The target was methylated-DNA--protein-cysteine methyltransferase from Myxococcia; the sequence shown may be only one domain of it.

Target sequence: MSSMEALFTTRVETPIGSLRIVSSEKGLVYIELPHANGRGFAGWKKTHAPEAKVIERRTAQEETVDQLLEYTSGERREFEIDLDLRATPFQLSVYRRVVKIGYGETMSYSDVADAIKKPKAVRAVGAANGANPIPLVIPCHRVIARGGALQGYAGGLDLKARLLAMESVLPEPATEQARLF

Starting binder, a 63-residue minibinder: MILEAIFVNSETGETYEYRLKLPKKLDLASVLEITFEKYEYIVKQNEDDGWELDRLAARRENR

The two are predicted to dock like this:
């Protein structure tokens, strides 16, 4: 085994809960949402940086922390963050389209599939959207089912609904209304 | 801003490294679009779609 890569991690307490952010020397590689479902950062690391050392270090990530706090507080709509994205070509084709969905806007999974010229790949688009290593910055919460229903999100459907409401896409949630869309 | 992408062929292990200086404040959508266009170029030039993006780094020059 060769690489001596270091990954820097810190936890950020935000209005939407505790986030873990992970950066390489080149930029942000991963955001773990509160109440993450599935493999999370450990799964990402196994695939993309199996030999990397993980170091708790906030100071390398202060700009990312500041922007995430501003976004989750409703004070920022766009990010300007150094990035280190590791993804398959199909994931890249999905993410390059997803990042064009503006604050307060949405697309359906089938709309995204159409936009990447693979209209039959709707399930694969959903899988790629759910596997997004850098949520919020790559705004996978803005992709919803046709008709407005919420589907799979790494931080859970309650968080997805809260993010959409914060962006004025949905009414502010009450427990019962959040379950209706 | 420096855009740096490493593509790897999943079957041969061959790598292709791409580096480009970009205008300041290029947004993420543009970065990802450029990277995808480069991927398509590599596939076309090698007549081989076994290439994957190992990493894309988009960062300021001082880094």
């Amino acid at each position: 085994m060769s690489s001596m890569e270091a990954l820097f991690t810190t936890r950020v307490e935000t209005p939407i809960g505790s986030l873990r952010i992970v950066s390489s020397e080149k930029g942000l590689v991963y955001i773990e949402l509160p109440h993450a479902n599935g493999r999370g950062f450990a799964g990402w690391k196994k695939t993309h940086a199996p030999e990397a050392k993980v170091i708790e270090r906030r100071t390398a990530q202060e700009e990312t922390v500041d922007q995430l706090l501003e976004y989750t507080s409703g004070e920022r709509r766009e990010f300007e963050i150094d990035l280190d994205l590791r993804a398959t070509p199909f994931q890249l084709s999905v993410y390059r389209r997803v990042v064009k969905i503006g604050y307060g806007e949405t697309m359906s999974y089938s709309d995204v599939a159409d936009a990447i010229k693979k209209p039959k790949a709707v399930r694969a688009v959903g899988a790629a959207n759910g596997a997004n290593p850098i949520p919020l910055v790559i705004p996978c919460h803005r992709v919803i089912a046709r008709g407005g229903a919420l589907q799979g999100y790494a931080g859970g459907l309650d968080l997805k609904a809260r993010l959409l409401a914060m962006e004025s896409v949905l009414p502010e949630p009450a427990t019962e209304q959040a379950r209706l869309f | 801003m420096i855009l740096e992408a490493i593509f790897v062929n999943s079957e041969t292990g061959e790598t292709y490294e791409y580096r480009l200086k970009l205008p300041k404040k290029l947004d993420l959508a543009s970065v990802l679009e450029i990277t995808f266009e480069k991927y398509e170029y590599i596939v076309k030039q090698n007549e081989d779609d076994g290439w994957e993006l190992d990493r894309l780094a988009a960062r300021r020059e001082n880094r």

Every structure below was modelled, and every statement about binding rests on a computed estimate of the interface, not on a measurement.

## Trial 1: K25R and R60K

With K25R and R60K in place, the binder was predicted to outbind its parent, the starting design, and both mutations were carried forward. Position 25 lies in a loop, where the lysine had come only marginally close to the target's E80. R25 packed against E80 and formed a salt bridge with D82. At position 60, in the loop near the end of the binder, the arginine had bridged E63 and D82. K60 kept the E63 bridge and its backbone hydrogen bond to D82, but lost the salt bridge to D82. Two basic residues probably shared this acidic patch better after the exchange, though the trial could not divide the credit.

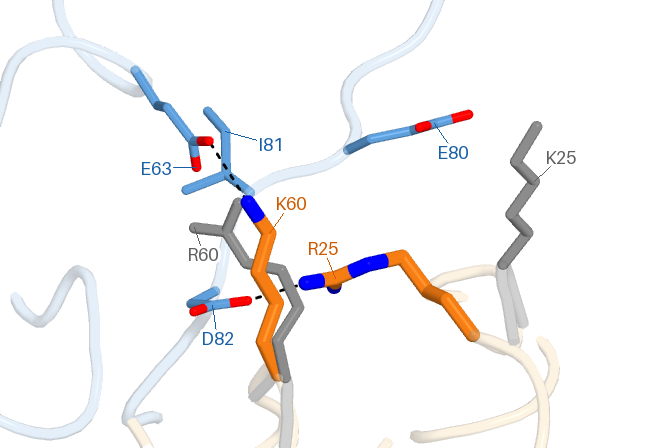
Close-up of K25R and R60K with the target's E63, E80, I81 and D82; old side chains are gray, new ones orange and the target's residues blue. Each close-up shows one of several predicted models, with close polar atoms joined by dashes; the description keeps to bonds found in a majority of the models.

## Trial 2: L32W

Consider L32W, which was predicted to worsen binding; the parent was kept. L32 sits in helix 1 and packed on the target's L92, Y95, R96 and V99. W32 still touched L92, Y95 and R96 and added L85, but it lost V99. Nearby, the binder's E33 no longer packed on R96, and T35 and F36 both lost L92, while A57 gained a contact with D84. The bulk of tryptophan may have crowded its neighbours out of their places.

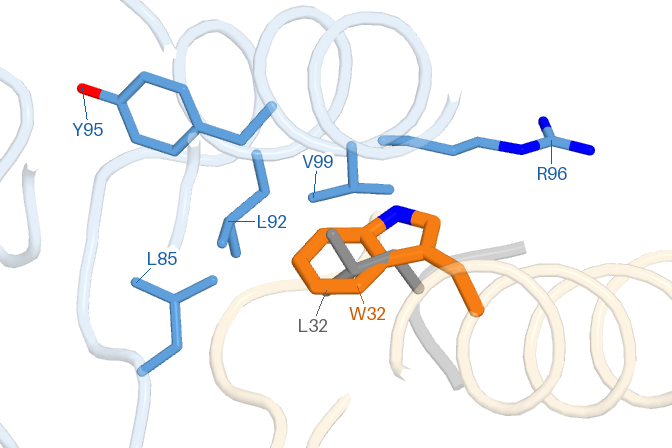
Close-up of L32W with the target's L85, L92, Y95, R96 and V99.

## Trial 3: Y39D

Entry — Y39D, binder against the target: a large predicted regression from the parent, which stayed in place. Y39, in helix 1, had packed against the target's P89. With D39 the model gave no dependable placement of the binder, so there were no new contacts to compare. A plausible reason is that a small, charged side chain is a poor substitute for a large aromatic one beside a nonpolar proline.

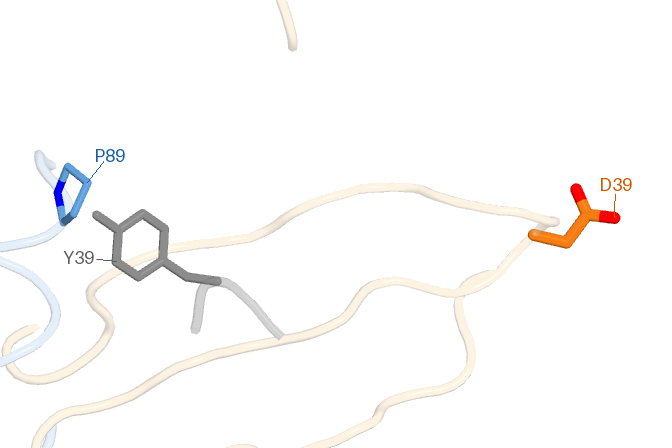
Close-up of Y39D, with the variant laid onto the earlier design's pose, and the target's P89.

## Trial 4: E33D, A57M and R59Y

As for E33D, A57M and R59Y together, the binder ended up with better predicted binding, and all three mutations joined the parent. In helix 1, D33 kept the salt bridges that E33 had made with the target's R96 and K100, but no longer packed on R96. In strand 3, A57 had touched only K26, whereas M57 reached both K26 and D84. R59 had packed on K26 and D82; Y59 kept those contacts and added a hydrogen bond to K26. Elsewhere, R25 gained a hydrogen bond to the backbone of I81, L28 reached I138 and A29 reached K100, while L32 lost Y95 and T35 lost L92. Replacing a positive charge beside the target's lysine may have helped, but the three effects were not separated.

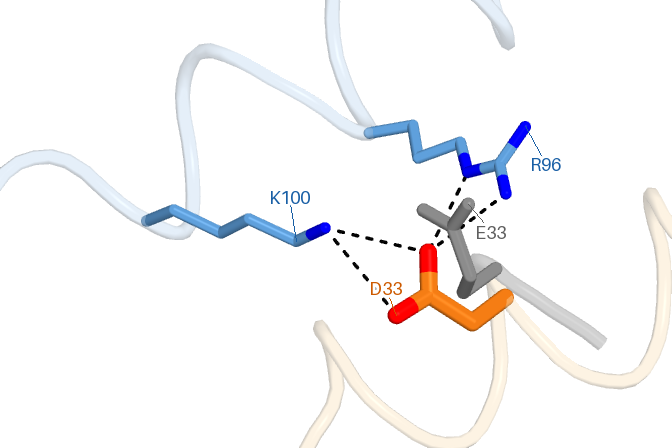
Close-up of E33D with the target's R96 and K100.

## Trial 5: L28Q, L53M and Y59W

With L28Q, L53M and Y59W in place, the binder was predicted to underperform the parent by a wide margin, and none of the three was kept. In the parent, L28 of helix 1 packed on the target's L83, V99 and I138. L53 of strand 3 packed on L92, and Y59 touched K26 and D82 and hydrogen-bonded to K26. The variant had no reliable modelled pose, so the fate of these contacts is unknown. Polar glutamine among nonpolar target residues is one likely problem, but the trial did not isolate it from the other two changes.

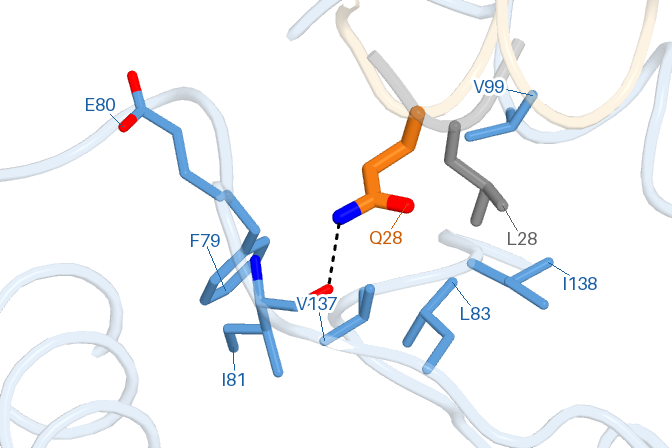
Close-up of L28Q with the target's F79, E80, I81, L83, V99, V137 and I138.

## Trial 6: M57T

Consider M57T, which was predicted to worsen binding greatly; M57 stayed in the parent. In strand 3, T57 still packed on the target's K26 and D84, just as the methionine had. L32 even regained L92 and Y95, and T35 regained L92, while L28 lost I138. These contacts do not explain so large a drop. Threonine is shorter and more polar than methionine, so it may have covered the target less well, but that is only an inference.

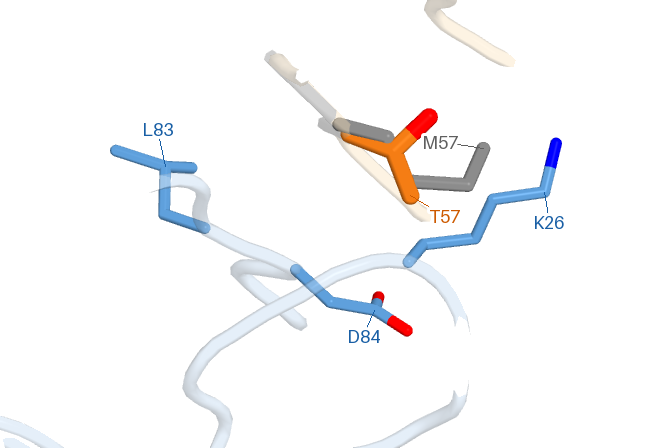
Close-up of M57T with the target's K26, L83 and D84.

## Trial 7: E4F, R25Q and L32M

Entry — E4F, R25Q and L32M, binder against the target: no real predicted change from the parent, which was retained. E4, in strand 1, had formed a salt bridge with the target's K26; F4 made no lasting contact. Q25 still packed on E80 but gave up the salt bridge to D82 and the hydrogen bond to the backbone of I81. M32 packed on L92, Y95, R96 and V99, where the parent's L32 had touched only R96 and V99. K60 also gained a salt bridge with D82, while Y59 lost its hydrogen bond to K26. Gains and losses may have cancelled, so the result does not show that each mutation was neutral alone.

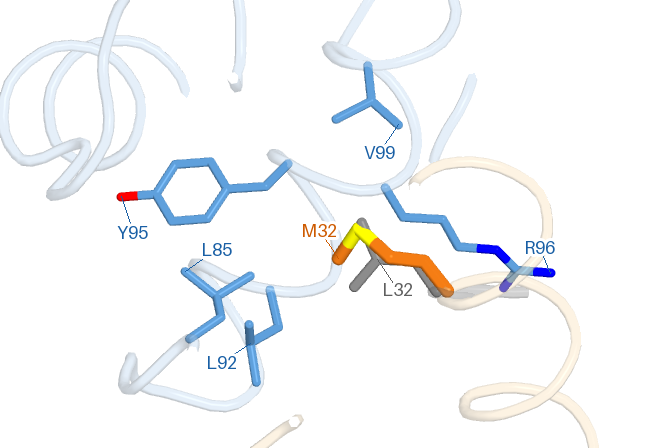
Close-up of L32M with the target's L85, L92, Y95, R96 and V99.

## Trial 8: R55K and K60H

As for R55K and K60H, the binder ended up with worse predicted binding, and the parent did not change. R55, in strand 3, had bridged the target's E5 and D84 while packing on R86, despite the like charge there. K55 kept the R86 contact, like charge included, but neither salt bridge. H60 lost the bridge to E63; it kept the backbone hydrogen bond to D82 and added one from its side chain. Among the neighbours, L28 exchanged I138 for V137, L32 gained L92 and Y95, and L53 lost L92. The lost pairings with acidic target residues probably mattered, though the two positions were changed together.

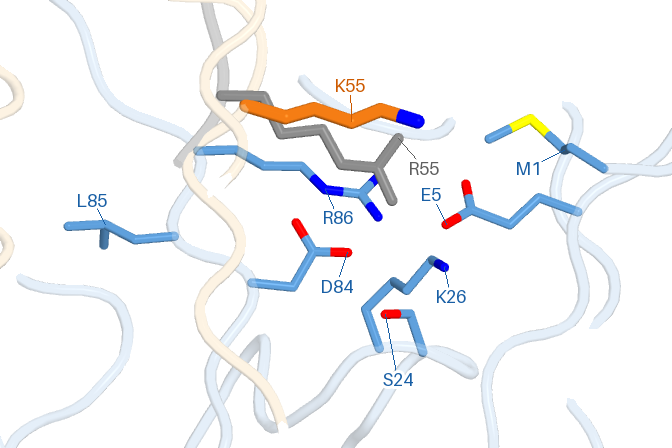
Close-up of R55K with the target's M1, E5, S24, K26, D84, L85 and R86.

## Trial 9: Y39F and D54E

With Y39F and D54E in place, the binder was predicted to match the parent, which was kept as it was. In this parent's model, Y39 held no lasting contact with the target, and neither did F39. In strand 3, D54 came only marginally near the target's R86 and A87, and E54 did much the same, with L85 also close by. Both changes were conservative, one keeping an aromatic ring and the other a negative charge, which fits the small effect.

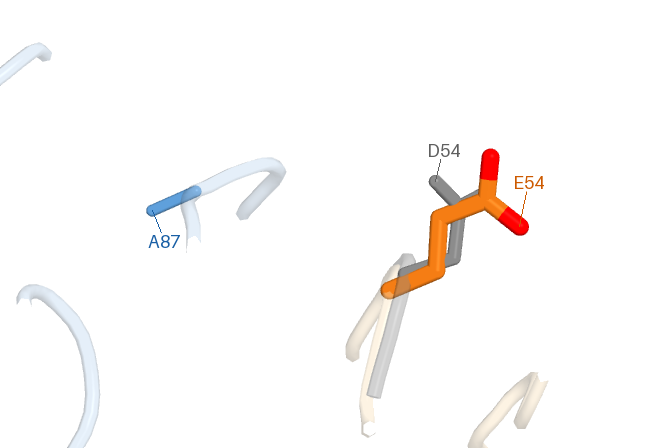
Close-up of D54E with the target's A87.

## Trial 10: A58K

Consider A58K, which was predicted to worsen binding; alanine was kept. Position 58 lies in strand 3, where its backbone paired with that of the target's L83. That pairing survived, and the side chain of K58 formed a new hydrogen bond to the backbone of I81. However, R25 lost its own hydrogen bond to that same backbone, and L28 lost I138. L32 gained L92 and Y95, and T35 gained L92. The added positive charge may have competed with R25 instead of adding to its work.

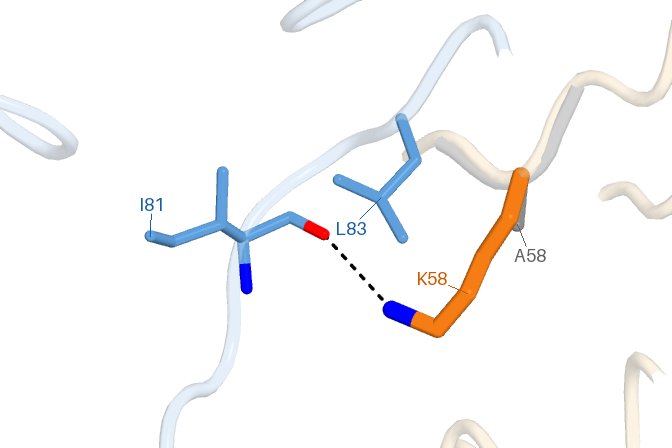
Close-up of A58K with the target's I81 and L83.

## Trial 11: L32P

Entry — L32P, binder against the target: a large predicted regression from the parent, which was left unchanged. L32 had packed on the target's R96 and V99 from within helix 1. The model could not place the proline variant dependably, so no contacts replaced them. Proline commonly disrupts helices, so the damage may have reached beyond this one side chain.

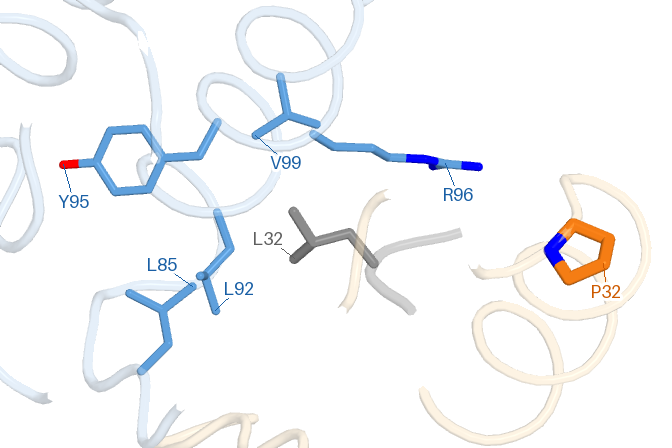
Close-up of L32P, with the variant laid onto the earlier design's pose, and the target's L85, L92, Y95, R96 and V99.

## Trial 12: A58R

As for A58R, the binder ended up with far worse predicted binding, and A58 remained in the parent. R58 kept the backbone pairing with the target's L83 and hydrogen-bonded to the backbone of I81 through its side chain. R25 lost both its hydrogen bond to I81 and its salt bridge with D82, and L28 lost I138. L32 gained L92 and Y95, and T35 gained L92. As with lysine here, a second positive side chain probably displaced R25.

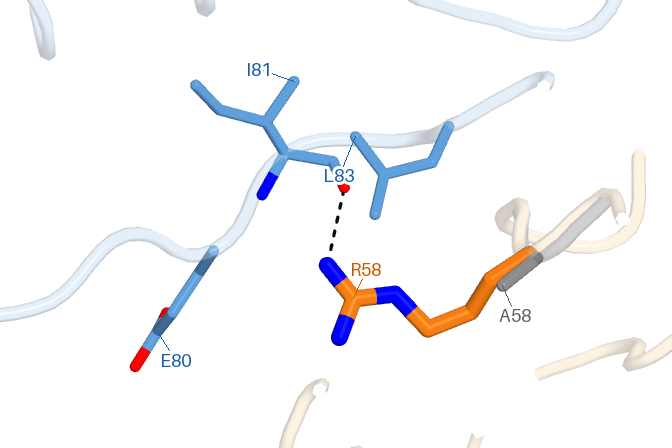
Close-up of A58R with the target's E80, I81 and L83.

## Trial 13: L53F

With L53F in place, the binder was predicted to outbind the parent by a wide margin, and F53 was carried forward. In strand 3, L53 had packed on the target's L92 alone. F53 packed on A87, P89 and L92. The neighbouring D54 gained a backbone pairing with A87, and L28 exchanged I138 for V137. The larger aromatic side chain probably covered more of this nonpolar patch.

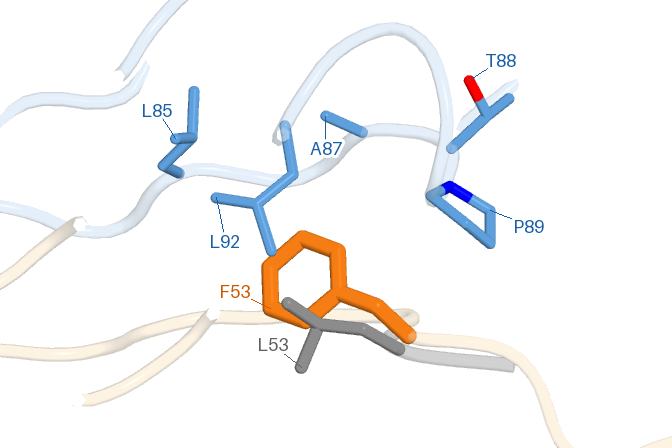
Close-up of L53F with the target's L85, A87, T88, P89 and L92.

## Trial 14: L32G and Y39H

Consider L32G and Y39H, which together were predicted to worsen binding greatly; the parent kept both original residues. Both positions are in helix 1. L32 had packed on the target's Y95, R96 and V99, and Y39 on P89. The variant had no trustworthy modelled pose, so its contacts cannot be described. Glycine removed a nonpolar side chain altogether, a likely contributor, but the effect of histidine was not isolated.

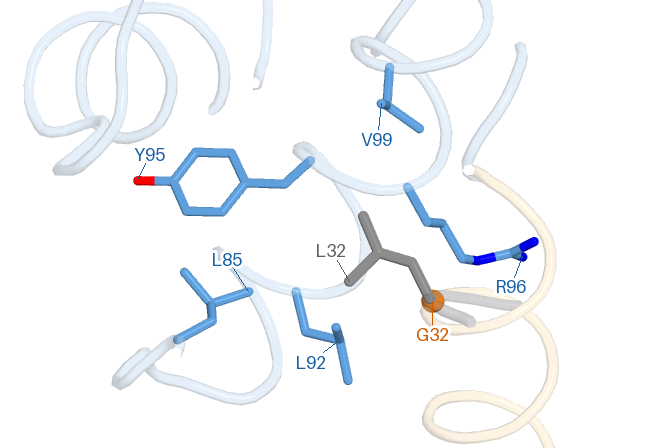
Close-up of L32G, with the variant laid onto the earlier design's pose, and the target's L85, L92, Y95, R96 and V99.

## Trial 15: D54V

Entry — D54V, binder against the target: about level with the parent by prediction, and D54 was kept. In strand 3, D54 had met the target through a backbone pairing with A87, and V54 made the same pairing. The interaction belongs to the backbone, which probably explains why exchanging a charged side chain for a nonpolar one mattered little.

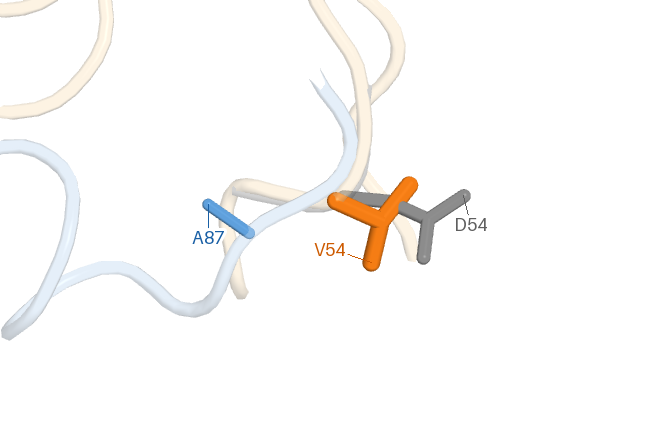
Close-up of D54V with the target's A87.

## Trial 16: L22Y, D54V and N62G

As for L22Y, D54V and N62G, the binder ended up with about the same predicted binding as before, and the parent stood. L22, in strand 2, and N62, in the closing loop, had no lasting contact with the target, and neither did Y22 or G62. V54 again kept the backbone pairing with A87. The salt bridge between E4 and the target's K26 disappeared without a clear predicted cost. The changed side chains probably lay largely outside the working interface.

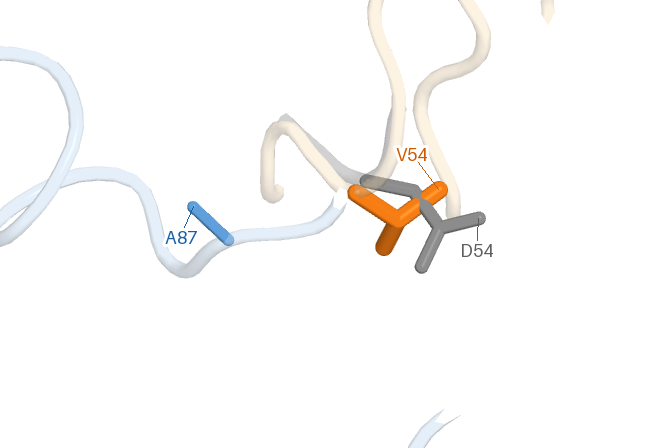
Close-up of D54V with the target's A87.

## Final design

The best design was the one reached with L53F. It carried K25R, E33D, L53F, A57M, R59Y and R60K, and its predicted binding was far better than that of the starting design.

Final binder: MILEAIFVNSETGETYEYRLKLPKRLDLASVLDITFEKYEYIVKQNEDDGWEFDRLMAYKENR

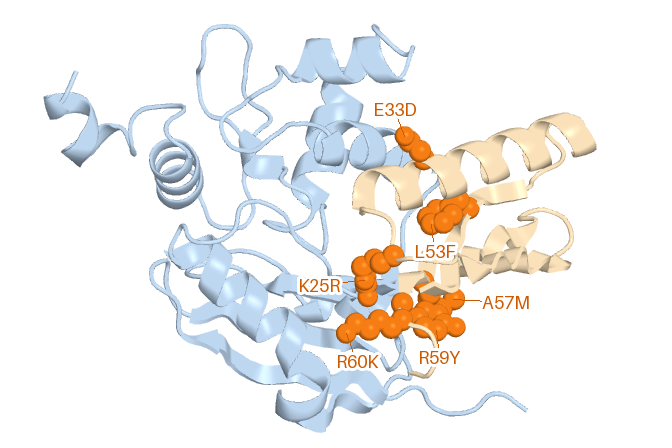
The whole final complex, with the target pale blue, the binder pale orange and the side chains that differ from the start shown as orange spheres.

## What this target wants from a binder

The predictions favored a nonpolar face on helix 1 and strand 3, bordered by matched charges. Position 53 gave the clearest lesson: phenylalanine was strongly preferred to leucine against A87, P89 and L92. Position 32 favored leucine beside Y95, R96 and V99. Tryptophan was worse and proline far worse, while methionine was tolerated only within a group of changes. Position 39 favored an aromatic residue near P89, and aspartate there was costly. Position 57 favored methionine over threonine, and position 28 placed leucine against nonpolar residues.

Around this face, an acid at 33 suited R96 and K100, and arginine at 55 suited E5 and D84. Basic residues at 25 and 60 suited E63, E80 and D82, although glutamine at 25 was tolerated in a group. Tyrosine at 59 suited K26, but its share of the gain was never isolated. Position 58 was best left small, since lysine and arginine both disturbed R25. Position 54 worked through its backbone and accepted several side chains. The predictions advise against proline in helix 1, charge against P89 and extra positive charge at 58.